Scientist: How does a nanobody grip a surface where exposed leucine, isoleucine and methionine lie among charged lysines and glutamates? That is the problem at this site on a helix-turn-helix domain protein from Eubacteriales.

The target sequence is: MGLDYKKIGIRIKEERLKLNISQEKLAEMIDVSKEHMSHIECGTTKLSLPTLVKICNALEITPDLILLDSIYKSKEYLKDELAKVTENCSELDFKLIVETSKAIINVNKN

The starting nanobody is: QVQLQESGGGLVQPGGSLRLSCAASGFTFSDHNMWWVRQAPEKGLEWVSVIMRNTGKAYYADSVKGRFTVSRDNAKNTLYLQMNSLKPEDAAQYYCAKVSTAPKGGSTLVRGQGTQVTVSS

Backbone model:
């Protein structure tokens, strides 16, 4: 129920590493202790909304990137998952997946 | 289209100073944190500093803190890096950068072509 702070912490770490800054330096940028920043990234503390905003402003990202795994999955997310599942399948299997999908859609239409 | 053009690099003796400039166009400069990163031969990209869009507050890698000063002039769309007390380990290609969010991905740094800083012994 609600937020998955472990996945939130993982996504914050991922975005920080893309910018090549240390956990200690991000902590400095958002005015928290390095211990608190470590707990945020490990998911062992409940991230407050003001702190989330500071992180997003420092990393120049929107909160949806951080909350992705804590929110009900959208159609766009499921499209990406389907692409991953079919990435290594044979041409025959791919055709079967497509035809099965068409059949499901047609059955569910009234 | 985003364009970042670094300049001001060159050859300097240890202990010397250089001032780098980065001319920016193709985006609203004042809306972005601006970054300096560097890359030495056969090494990965290293973060140097950032200056925040709203507060103008600057942060530095420990290796350059106290020696480098980042600044920005939003009216001229220009980012600066004042480098003092240069060391041989500061020799690198220096890039200015900004964050760009891909439509379906996370953030990446978009950087210019860079300017070479060489510190001779």
């Amino acid at each position: 129920m609600g937020l998955d702070y472990k996945k939130i912490g993982i996504r914050i770490k991922e975005e920080r590493l893309k910018l090549n800054i240390s956990q200690e330096k991000l902590a400095e940028m958002i005015d928290v202790s390095k211990e608190h920043m470590s707990h945020i990234e490990c998911g062992t503390t409940k991230l407050s909304l003001p702190t989330l905003v500071k992180i997003c402003n420092a990393l120049e990202i929107t909160p949806d990137l951080i909350l992705l795994d804590s929110i009900y999955k959208s159609k766009e997310y499921l499209k990406d998952e389907l692409a991953k599942v079919t990435e290594n399948c044979s041409e025959l299997d791919f055709k079967l997946i497509v035809e099965t999908s068409k059949a499901i859609i047609n059955v569910n239409k009234n | 289209q985003v364009q970042l053009q670094e300049s001001g690099g060159g050859l300097v003796q240890p202990g010397g100073s250089l001032r780098l400039s980065c001319a920016a166009s193709g985006f609203t400069f004042s809306d972005h944190n601006m970054w300096w990163v560097r890359q030495a031969p056969e090494k990965g990209l290293e973060w140097v500093s950032v200056i925040m869009r709203n507060t103008g507050k600057a942060y530095y890698a420990d290796s350059v803190k106290g020696r480098f000063t980042v600044s920005r002039d939003n009216a001229k769309n220009t980012l600066y890096l004042q480098m003092n007390s240069l060391k041989p380990e500061d020799a690198a290609q220096y890039y200015c950068a900004k964050v760009s969010t891909a439509p379906k991905g996370g953030s990446t740094l978009v950087r210019g072509q860079g300017t070479q800083v060489t510190v001779s012994s």

Colleague: It has to cover the greasy side chains while leaving the polar groups with partners or water. Every structure and outcome here is a computed prediction, untested by experiment. Numbering runs sequentially along each chain, without an antibody scheme, and each trial is compared with the best design so far, the incumbent.

Scientist: The first trial is Arg53His, in the binder's CDR2. The arginine hydrogen-bonds to target Asn57 and forms a salt bridge with Glu60. Is the variant predicted to bind less well?

Colleague: No, comparable binding is predicted, and the starting design stays. The histidine makes no lasting contact, so the arginine's interactions seem to add little net benefit.

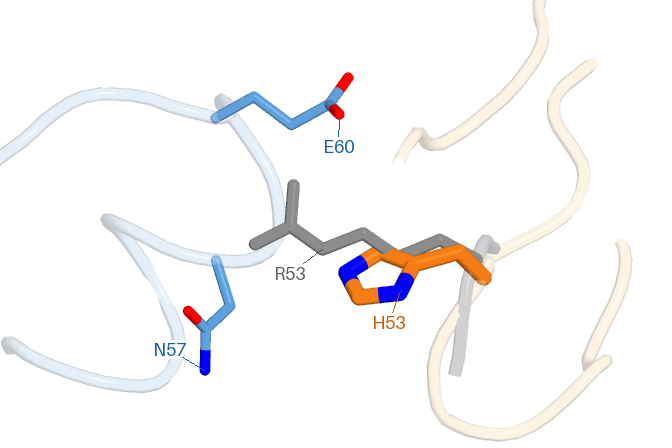
Arg53His beside target Asn57 and Glu60, with the old side chain gray, the new one orange and target residues blue. Only one of the repeated predictions is pictured each time, with dashes for its possible hydrogen bonds; the text follows the consensus of the predictions, so the two can differ.

Scientist: In CDR1, Asn33 hydrogen-bonds to the backbone of target Asn57 and Ala58, and lies against Glu60, bonding to it through its own backbone. Can Asn33Arg be expected to out-bind the incumbent?

Colleague: No, it is predicted to fall far short. No reliable binding arrangement emerges; arginine may be too long for a spot so near the target's backbone.

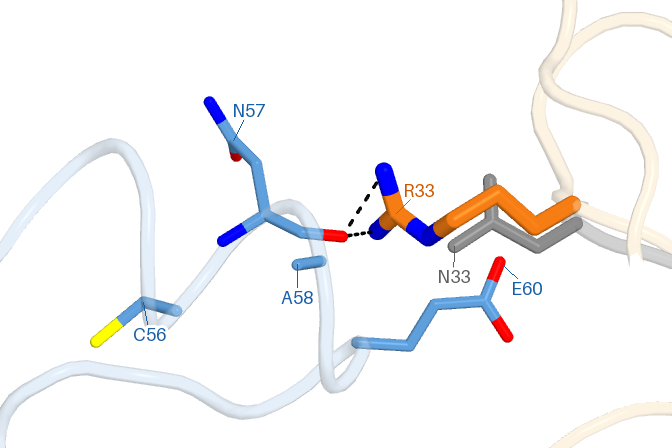
Asn33Arg with target Cys56, Asn57, Ala58 and Glu60.

Scientist: Leu109, in CDR3, rests against target Leu19. Is the Leu109Tyr version predicted to be a better binder?

Colleague: Yes, far better in the prediction, and it becomes the incumbent. Tyrosine still lies against Leu19 and adds a hydrogen bond to its backbone, probably suiting a place where a greasy side chain adjoins a free polar group. Elsewhere, binder Trp35 gains a hydrogen bond to target Glu60, while binder Arg53 loses its salt bridge.

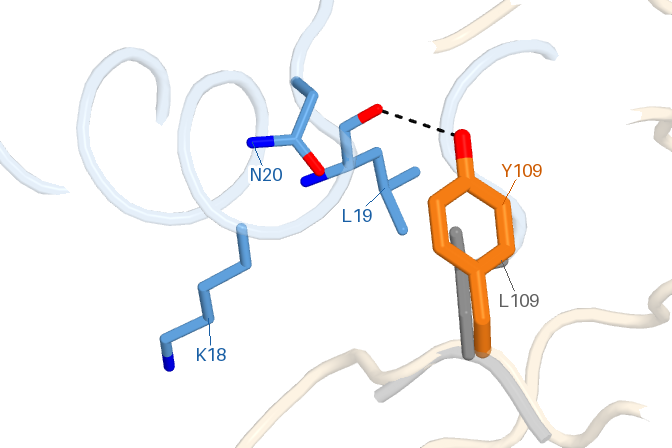
Leu109Tyr with target Lys18, Leu19 and Asn20.

Scientist: Binder Asn33 holds target Asn57 and Glu60, and Val50 in CDR2 touches target Met29. If Asn33His/Val50Tyr were the only difference from the incumbent, would modelled binding remain the same?

Colleague: No, it would be expected to decrease sharply, with no dependable placement on the target. Tyrosine might crowd Met29, but this trial cannot separate the two replacements.

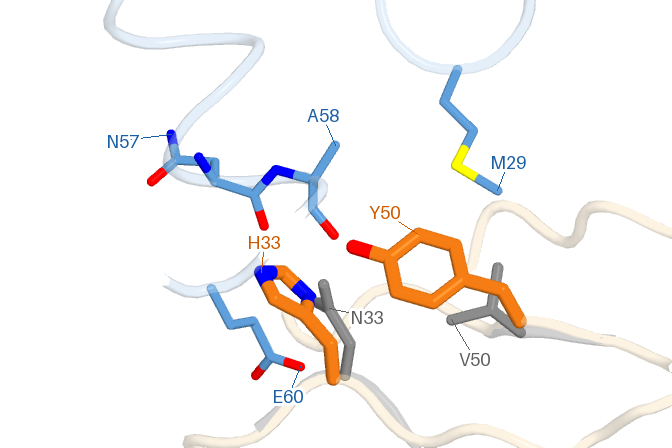
Asn33His/Val50Tyr laid onto the earlier design's pose, with target Met29, Asn57, Ala58 and Glu60.

Scientist: Val50Tyr/Gly105Pro alters that same valine and a CDR3 glycine whose backbone hydrogen-bonds to target Lys18. Briefly, how does it change binding?

Colleague: It severely erodes predicted binding, and the complex is again uncertain. Tyr50 is common to both trials, which suggests excess bulk, although proline could also distort CDR3.

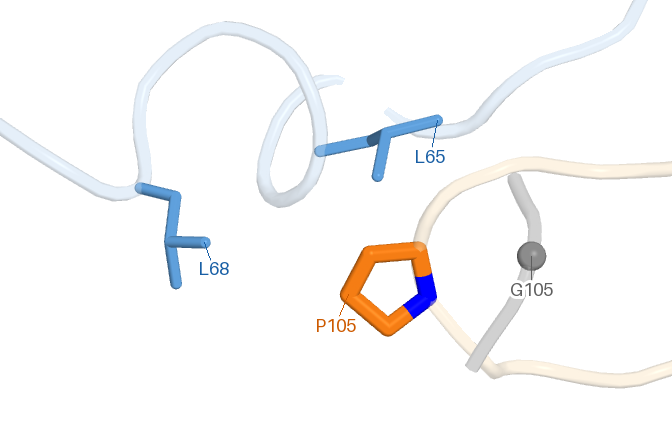
Gly105Pro laid onto the earlier design's pose, with target Leu65 and Leu68.

Scientist: Binder Trp35, in CDR1, touches target Leu19 and bonds to Glu60, while binder Val50 meets Met29. Is Trp35Phe/Val50Ile expected to bind less well?

Colleague: Yes, much weaker binding is predicted. Isoleucine still reaches Met29, but phenylalanine only grazes target Ile21. Losing tryptophan's broad ring and hydrogen-bond donor is a plausible cause, though neither replacement is tried alone.

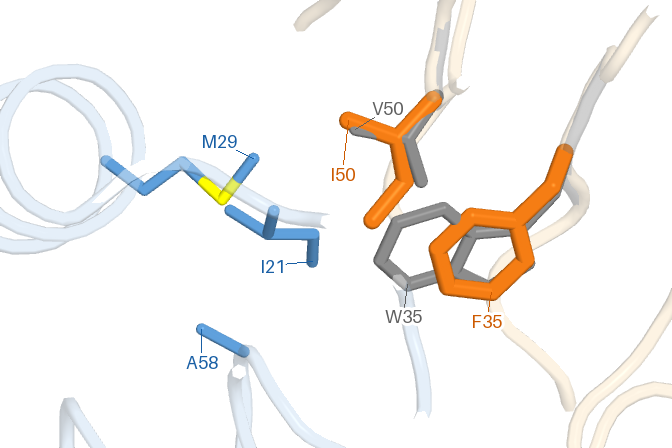
Trp35Phe/Val50Ile with target Ile21, Met29 and Ala58, the old binder laid onto the new pose.

Scientist: His32 in CDR1 just brushes target Glu60, and Ser107 in CDR3 hydrogen-bonds to target Glu15 through both backbone and side chain. Can His32Arg/Ser107Gly be expected to out-bind the incumbent?

Colleague: Yes, the prediction is that it can, and both replacements carry forward. Arg32 forms a salt bridge with Glu60. Gly107 gives up the serine's bonds and skims the surface, while binder Thr108 settles against target Lys18; binder Trp35 and Gly105 lose their hydrogen bonds to the target. The charge pair, a resettled loop or both could explain the gain.

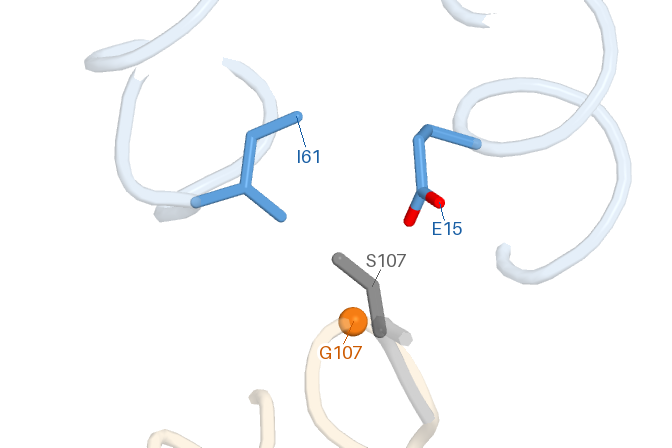
Ser107Gly with target Glu15 and Ile61, the old binder laid onto the new pose.

Scientist: Binder Asn33 engages target Asn57, Ala58 and Glu60, and the backbone of Gly106 in CDR3 bonds to target Lys18. Is the Asn33His/Gly106Pro version predicted to be a better binder?

Colleague: Yes, it is the better binder as modelled, and the new incumbent. His33 keeps the bonds to Asn57 and Glu60 and lies against Ala58. Pro106 keeps the Lys18 bond, reaches target Leu65 and may stiffen the loop. The credit cannot be divided, but histidine is tolerated here, which casts more suspicion on Tyr50 in the earlier pairing.

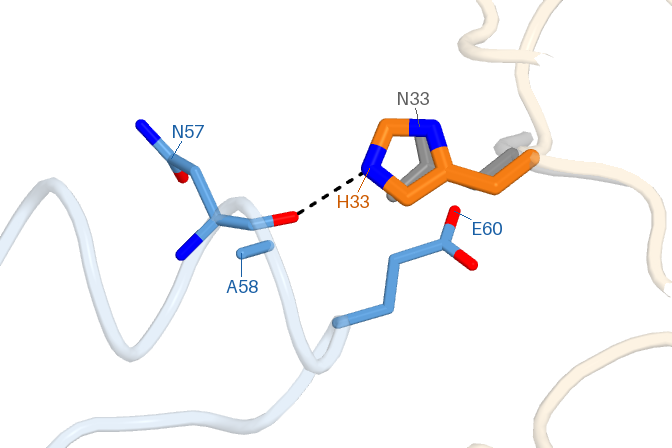
Asn33His with target Asn57, Ala58 and Glu60.

Scientist: In CDR3, Lys104 has no stable partner, whereas Tyr109 both covers and bonds to target Leu19. With Lys104Gly/Tyr109Leu as the only difference, would predicted binding remain the same?

Colleague: No, computed binding would decrease greatly. Leucine touches Leu19 without the hydrogen bond, and Gly104 only skims target Thr62, Asp64 and Leu65. Given the effect of Leu109Tyr alone, removing the tyrosine is the likelier cause.

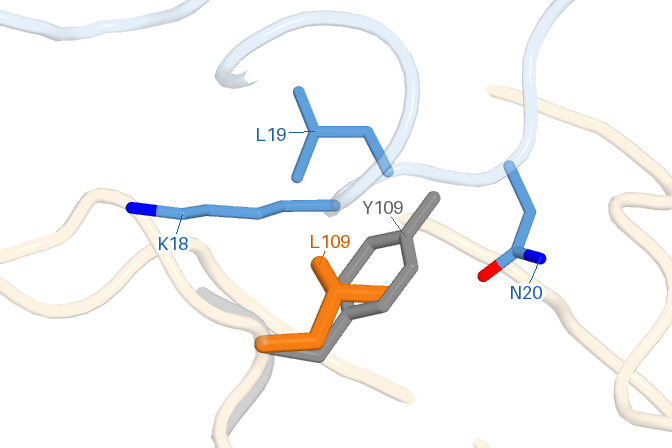
Tyr109Leu with target Lys18, Leu19 and Asn20.

Scientist: His33Arg/Lys104Leu replaces the binder histidine lying by target Asn57, Ala58 and Glu60, along with that unpartnered lysine. What happens to binding?

Colleague: It is predicted to erode badly, leaving no trustworthy complex. This echoes Asn33Arg and supports the inference that arginine does not fit there, though Leu104 may contribute.

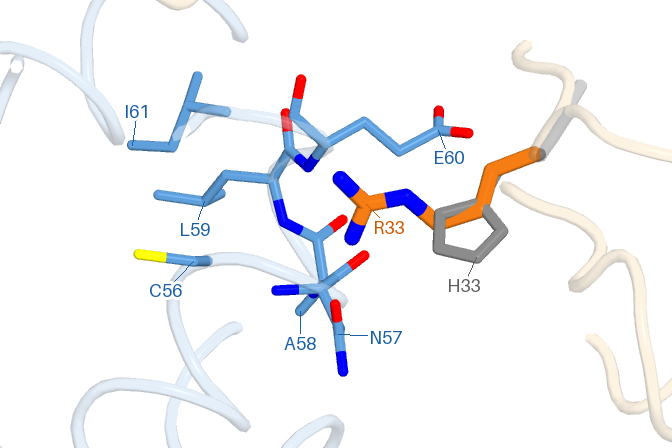
His33Arg laid onto the earlier design's pose, with target residues Cys56 through Ile61.

Scientist: Tyr59 in CDR2 lies across target Glu28 and Met29, and binder Tyr109 holds Leu19. Is weaker binding expected from Tyr59Phe/Tyr109Val?

Colleague: Yes, far weaker binding is predicted, and the arrangement is too uncertain to read contacts from. Valine lacks the reach and hydroxyl of Tyr109, which may be enough to explain it; the effect of Phe59 stays unresolved.

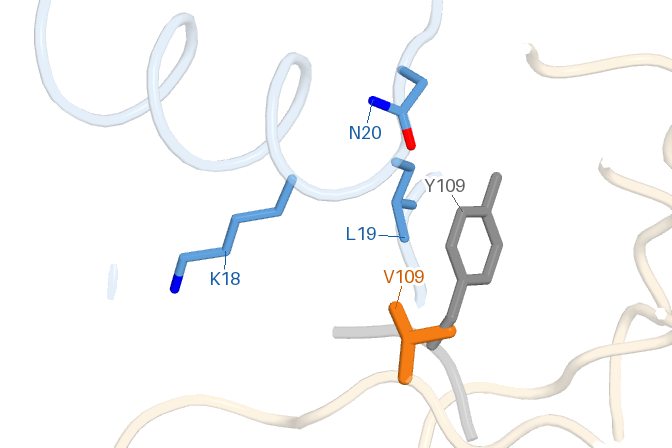
Tyr109Val laid onto the earlier design's pose, with target Lys18, Leu19 and Asn20.

Scientist: Binder Arg32 pairs with target Glu60, and binder Lys104 remains free. Can Arg32His/Lys104Glu, as modelled, out-bind the incumbent?

Colleague: No, it is expected to fall far short, with no settled docking. The salt bridge is presumably gone, yet earlier designs dock with His32. Glu104 may therefore matter too, perhaps by bringing negative charge near target Asp64.

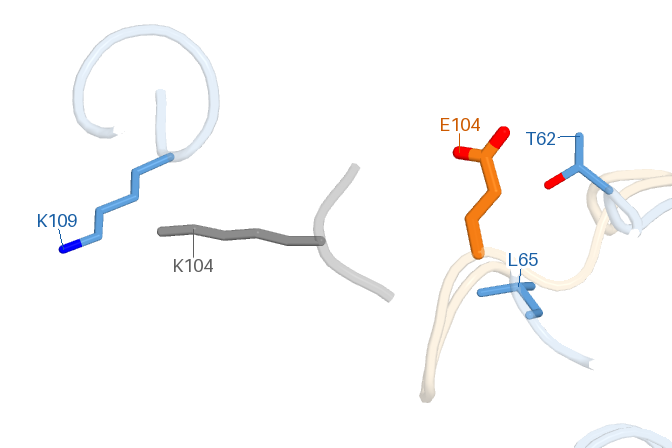
Lys104Glu laid onto the earlier design's pose, with the target's Thr62, Leu65 and Lys109.

Scientist: Binder Gly107 makes only glancing contact with target Glu15, Lys18, Leu19 and Ile61. Is the Gly107Tyr version expected to be a better binder?

Colleague: No, it is a much poorer one by prediction. The ring lies against target Ile61 and Leu65, but binder Pro106 loses its hold on Lys18 and Leu65, and binder Thr108 leaves Lys18. The side chain seems to make room for itself by displacing its neighbours.

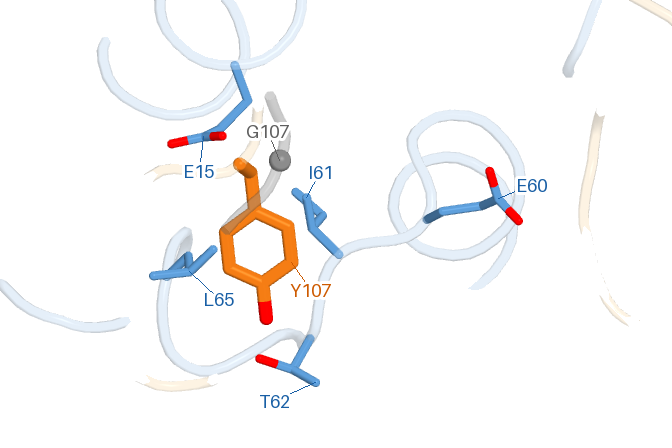
Gly107Tyr with target Glu15, Glu60, Ile61, Thr62 and Leu65.

Scientist: Arg32Pro replaces the CDR1 arginine that pairs with target Glu60. If that were the only difference, would computed binding remain the same?

Colleague: No, modelled binding would drop steeply, and no convincing complex forms. Proline cannot supply the charge, and its ring may also bend the backbone beside binder His33.

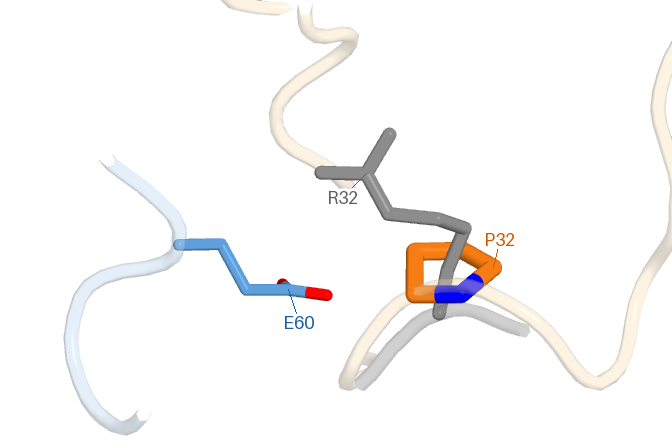
Arg32Pro laid onto the earlier design's pose, with target Glu60.

Scientist: Binder His33 bonds to target Asn57 and Glu60, while binder Gly107 skims the patch around target Leu19 and Ile61. How does His33Val/Gly107Phe change binding?

Colleague: It erodes predicted binding heavily, and the contacts cannot be trusted. Valine's side chain cannot hydrogen-bond, and phenylalanine may crowd the loop as tyrosine seems to. Either could be responsible.

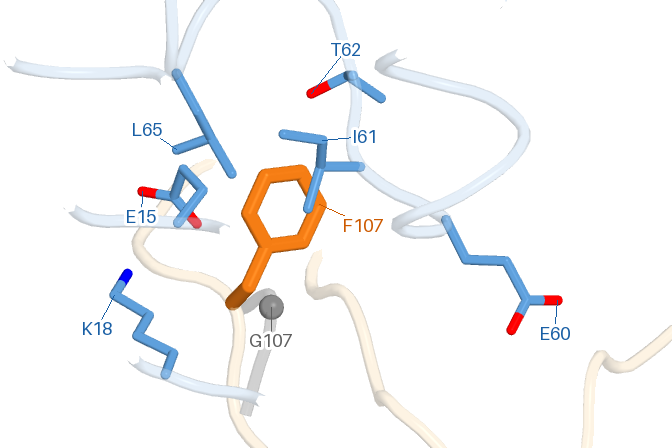
Gly107Phe laid onto the earlier design's pose, with target Glu15, Lys18, Glu60, Ile61, Thr62 and Leu65.

Scientist: Gly107Arg/Tyr109Leu changes that lightly touching glycine and the tyrosine bonded to target Leu19. Is it predicted to bind less well?

Colleague: Yes, much weaker binding is expected. Arg107 forms a salt bridge with target Glu15 and lies along Lys18, Ile61 and Leu65. However, binder Pro106 loses its contacts and Leu109 cannot make the tyrosine's hydrogen bond, and those losses apparently outweigh the additions.

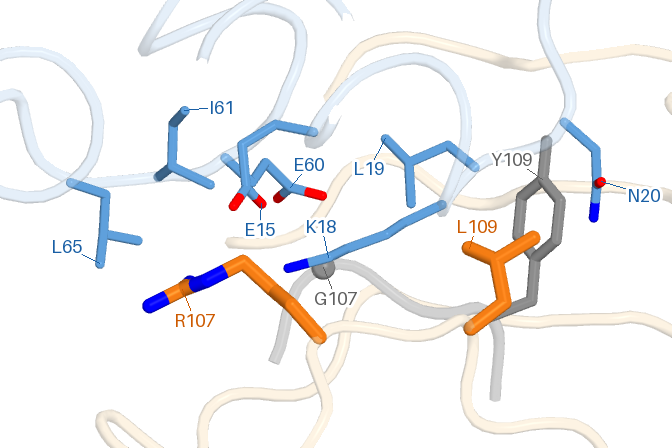
Gly107Arg/Tyr109Leu with target Glu15, Lys18, Leu19, Asn20, Glu60, Ile61 and Leu65.

Scientist: Which design ranks highest overall?

Colleague: The one carrying His32Arg/Asn33His/Gly106Pro/Ser107Gly/Leu109Tyr. It is predicted to bind far better than the start, and its interface is modelled with confidence.

Its sequence is: QVQLQESGGGLVQPGGSLRLSCAASGFTFSDRHMWWVRQAPEKGLEWVSVIMRNTGKAYYADSVKGRFTVSRDNAKNTLYLQMNSLKPEDAAQYYCAKVSTAPKGPGTYVRGQGTQVTVSS

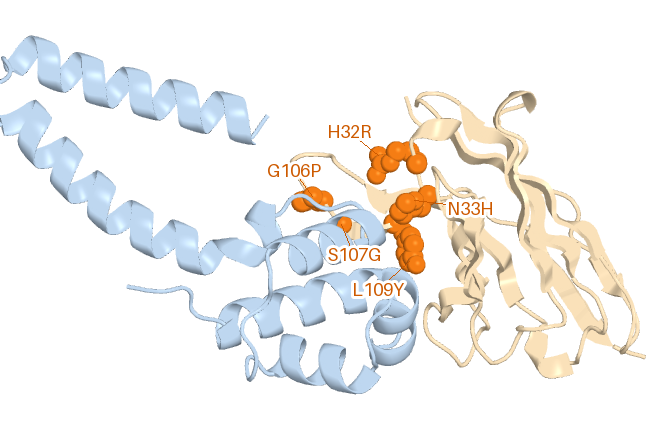
The whole final complex, with the target pale blue, the binder pale orange and side chains that differ from the start as orange spheres.

Scientist: So what does this target want from a binder?

Colleague: The predictions most clearly favor tyrosine at binder position 109, covering target Leu19 while bonding to its backbone. Around target Glu60, they favor arginine at binder position 32 and a compact hydrogen-bonding residue, histidine or asparagine, at 33. In CDR3 they favor Pro106 followed by Gly107, which seems to let the loop lie close to target Lys18 and Leu65. The replacements at 32, 33, 106 and 107 arrive in pairs, so their separate benefits are less certain.

The favored design also keeps binder Trp35, Trp47 and Tyr59 over the greasy patch of target Leu19, Ile21 and Met29, and binder Asp62 paired with target Lys25. On the binder, the predictions argue against arginine at 33, proline at 32, bulk at 107 and aliphatic residues at 109, and more tentatively against tyrosine at 50, phenylalanine at 35 and glutamate at 104. They favor a loop that fits as a whole over a large side chain that gains contacts at its neighbours' expense.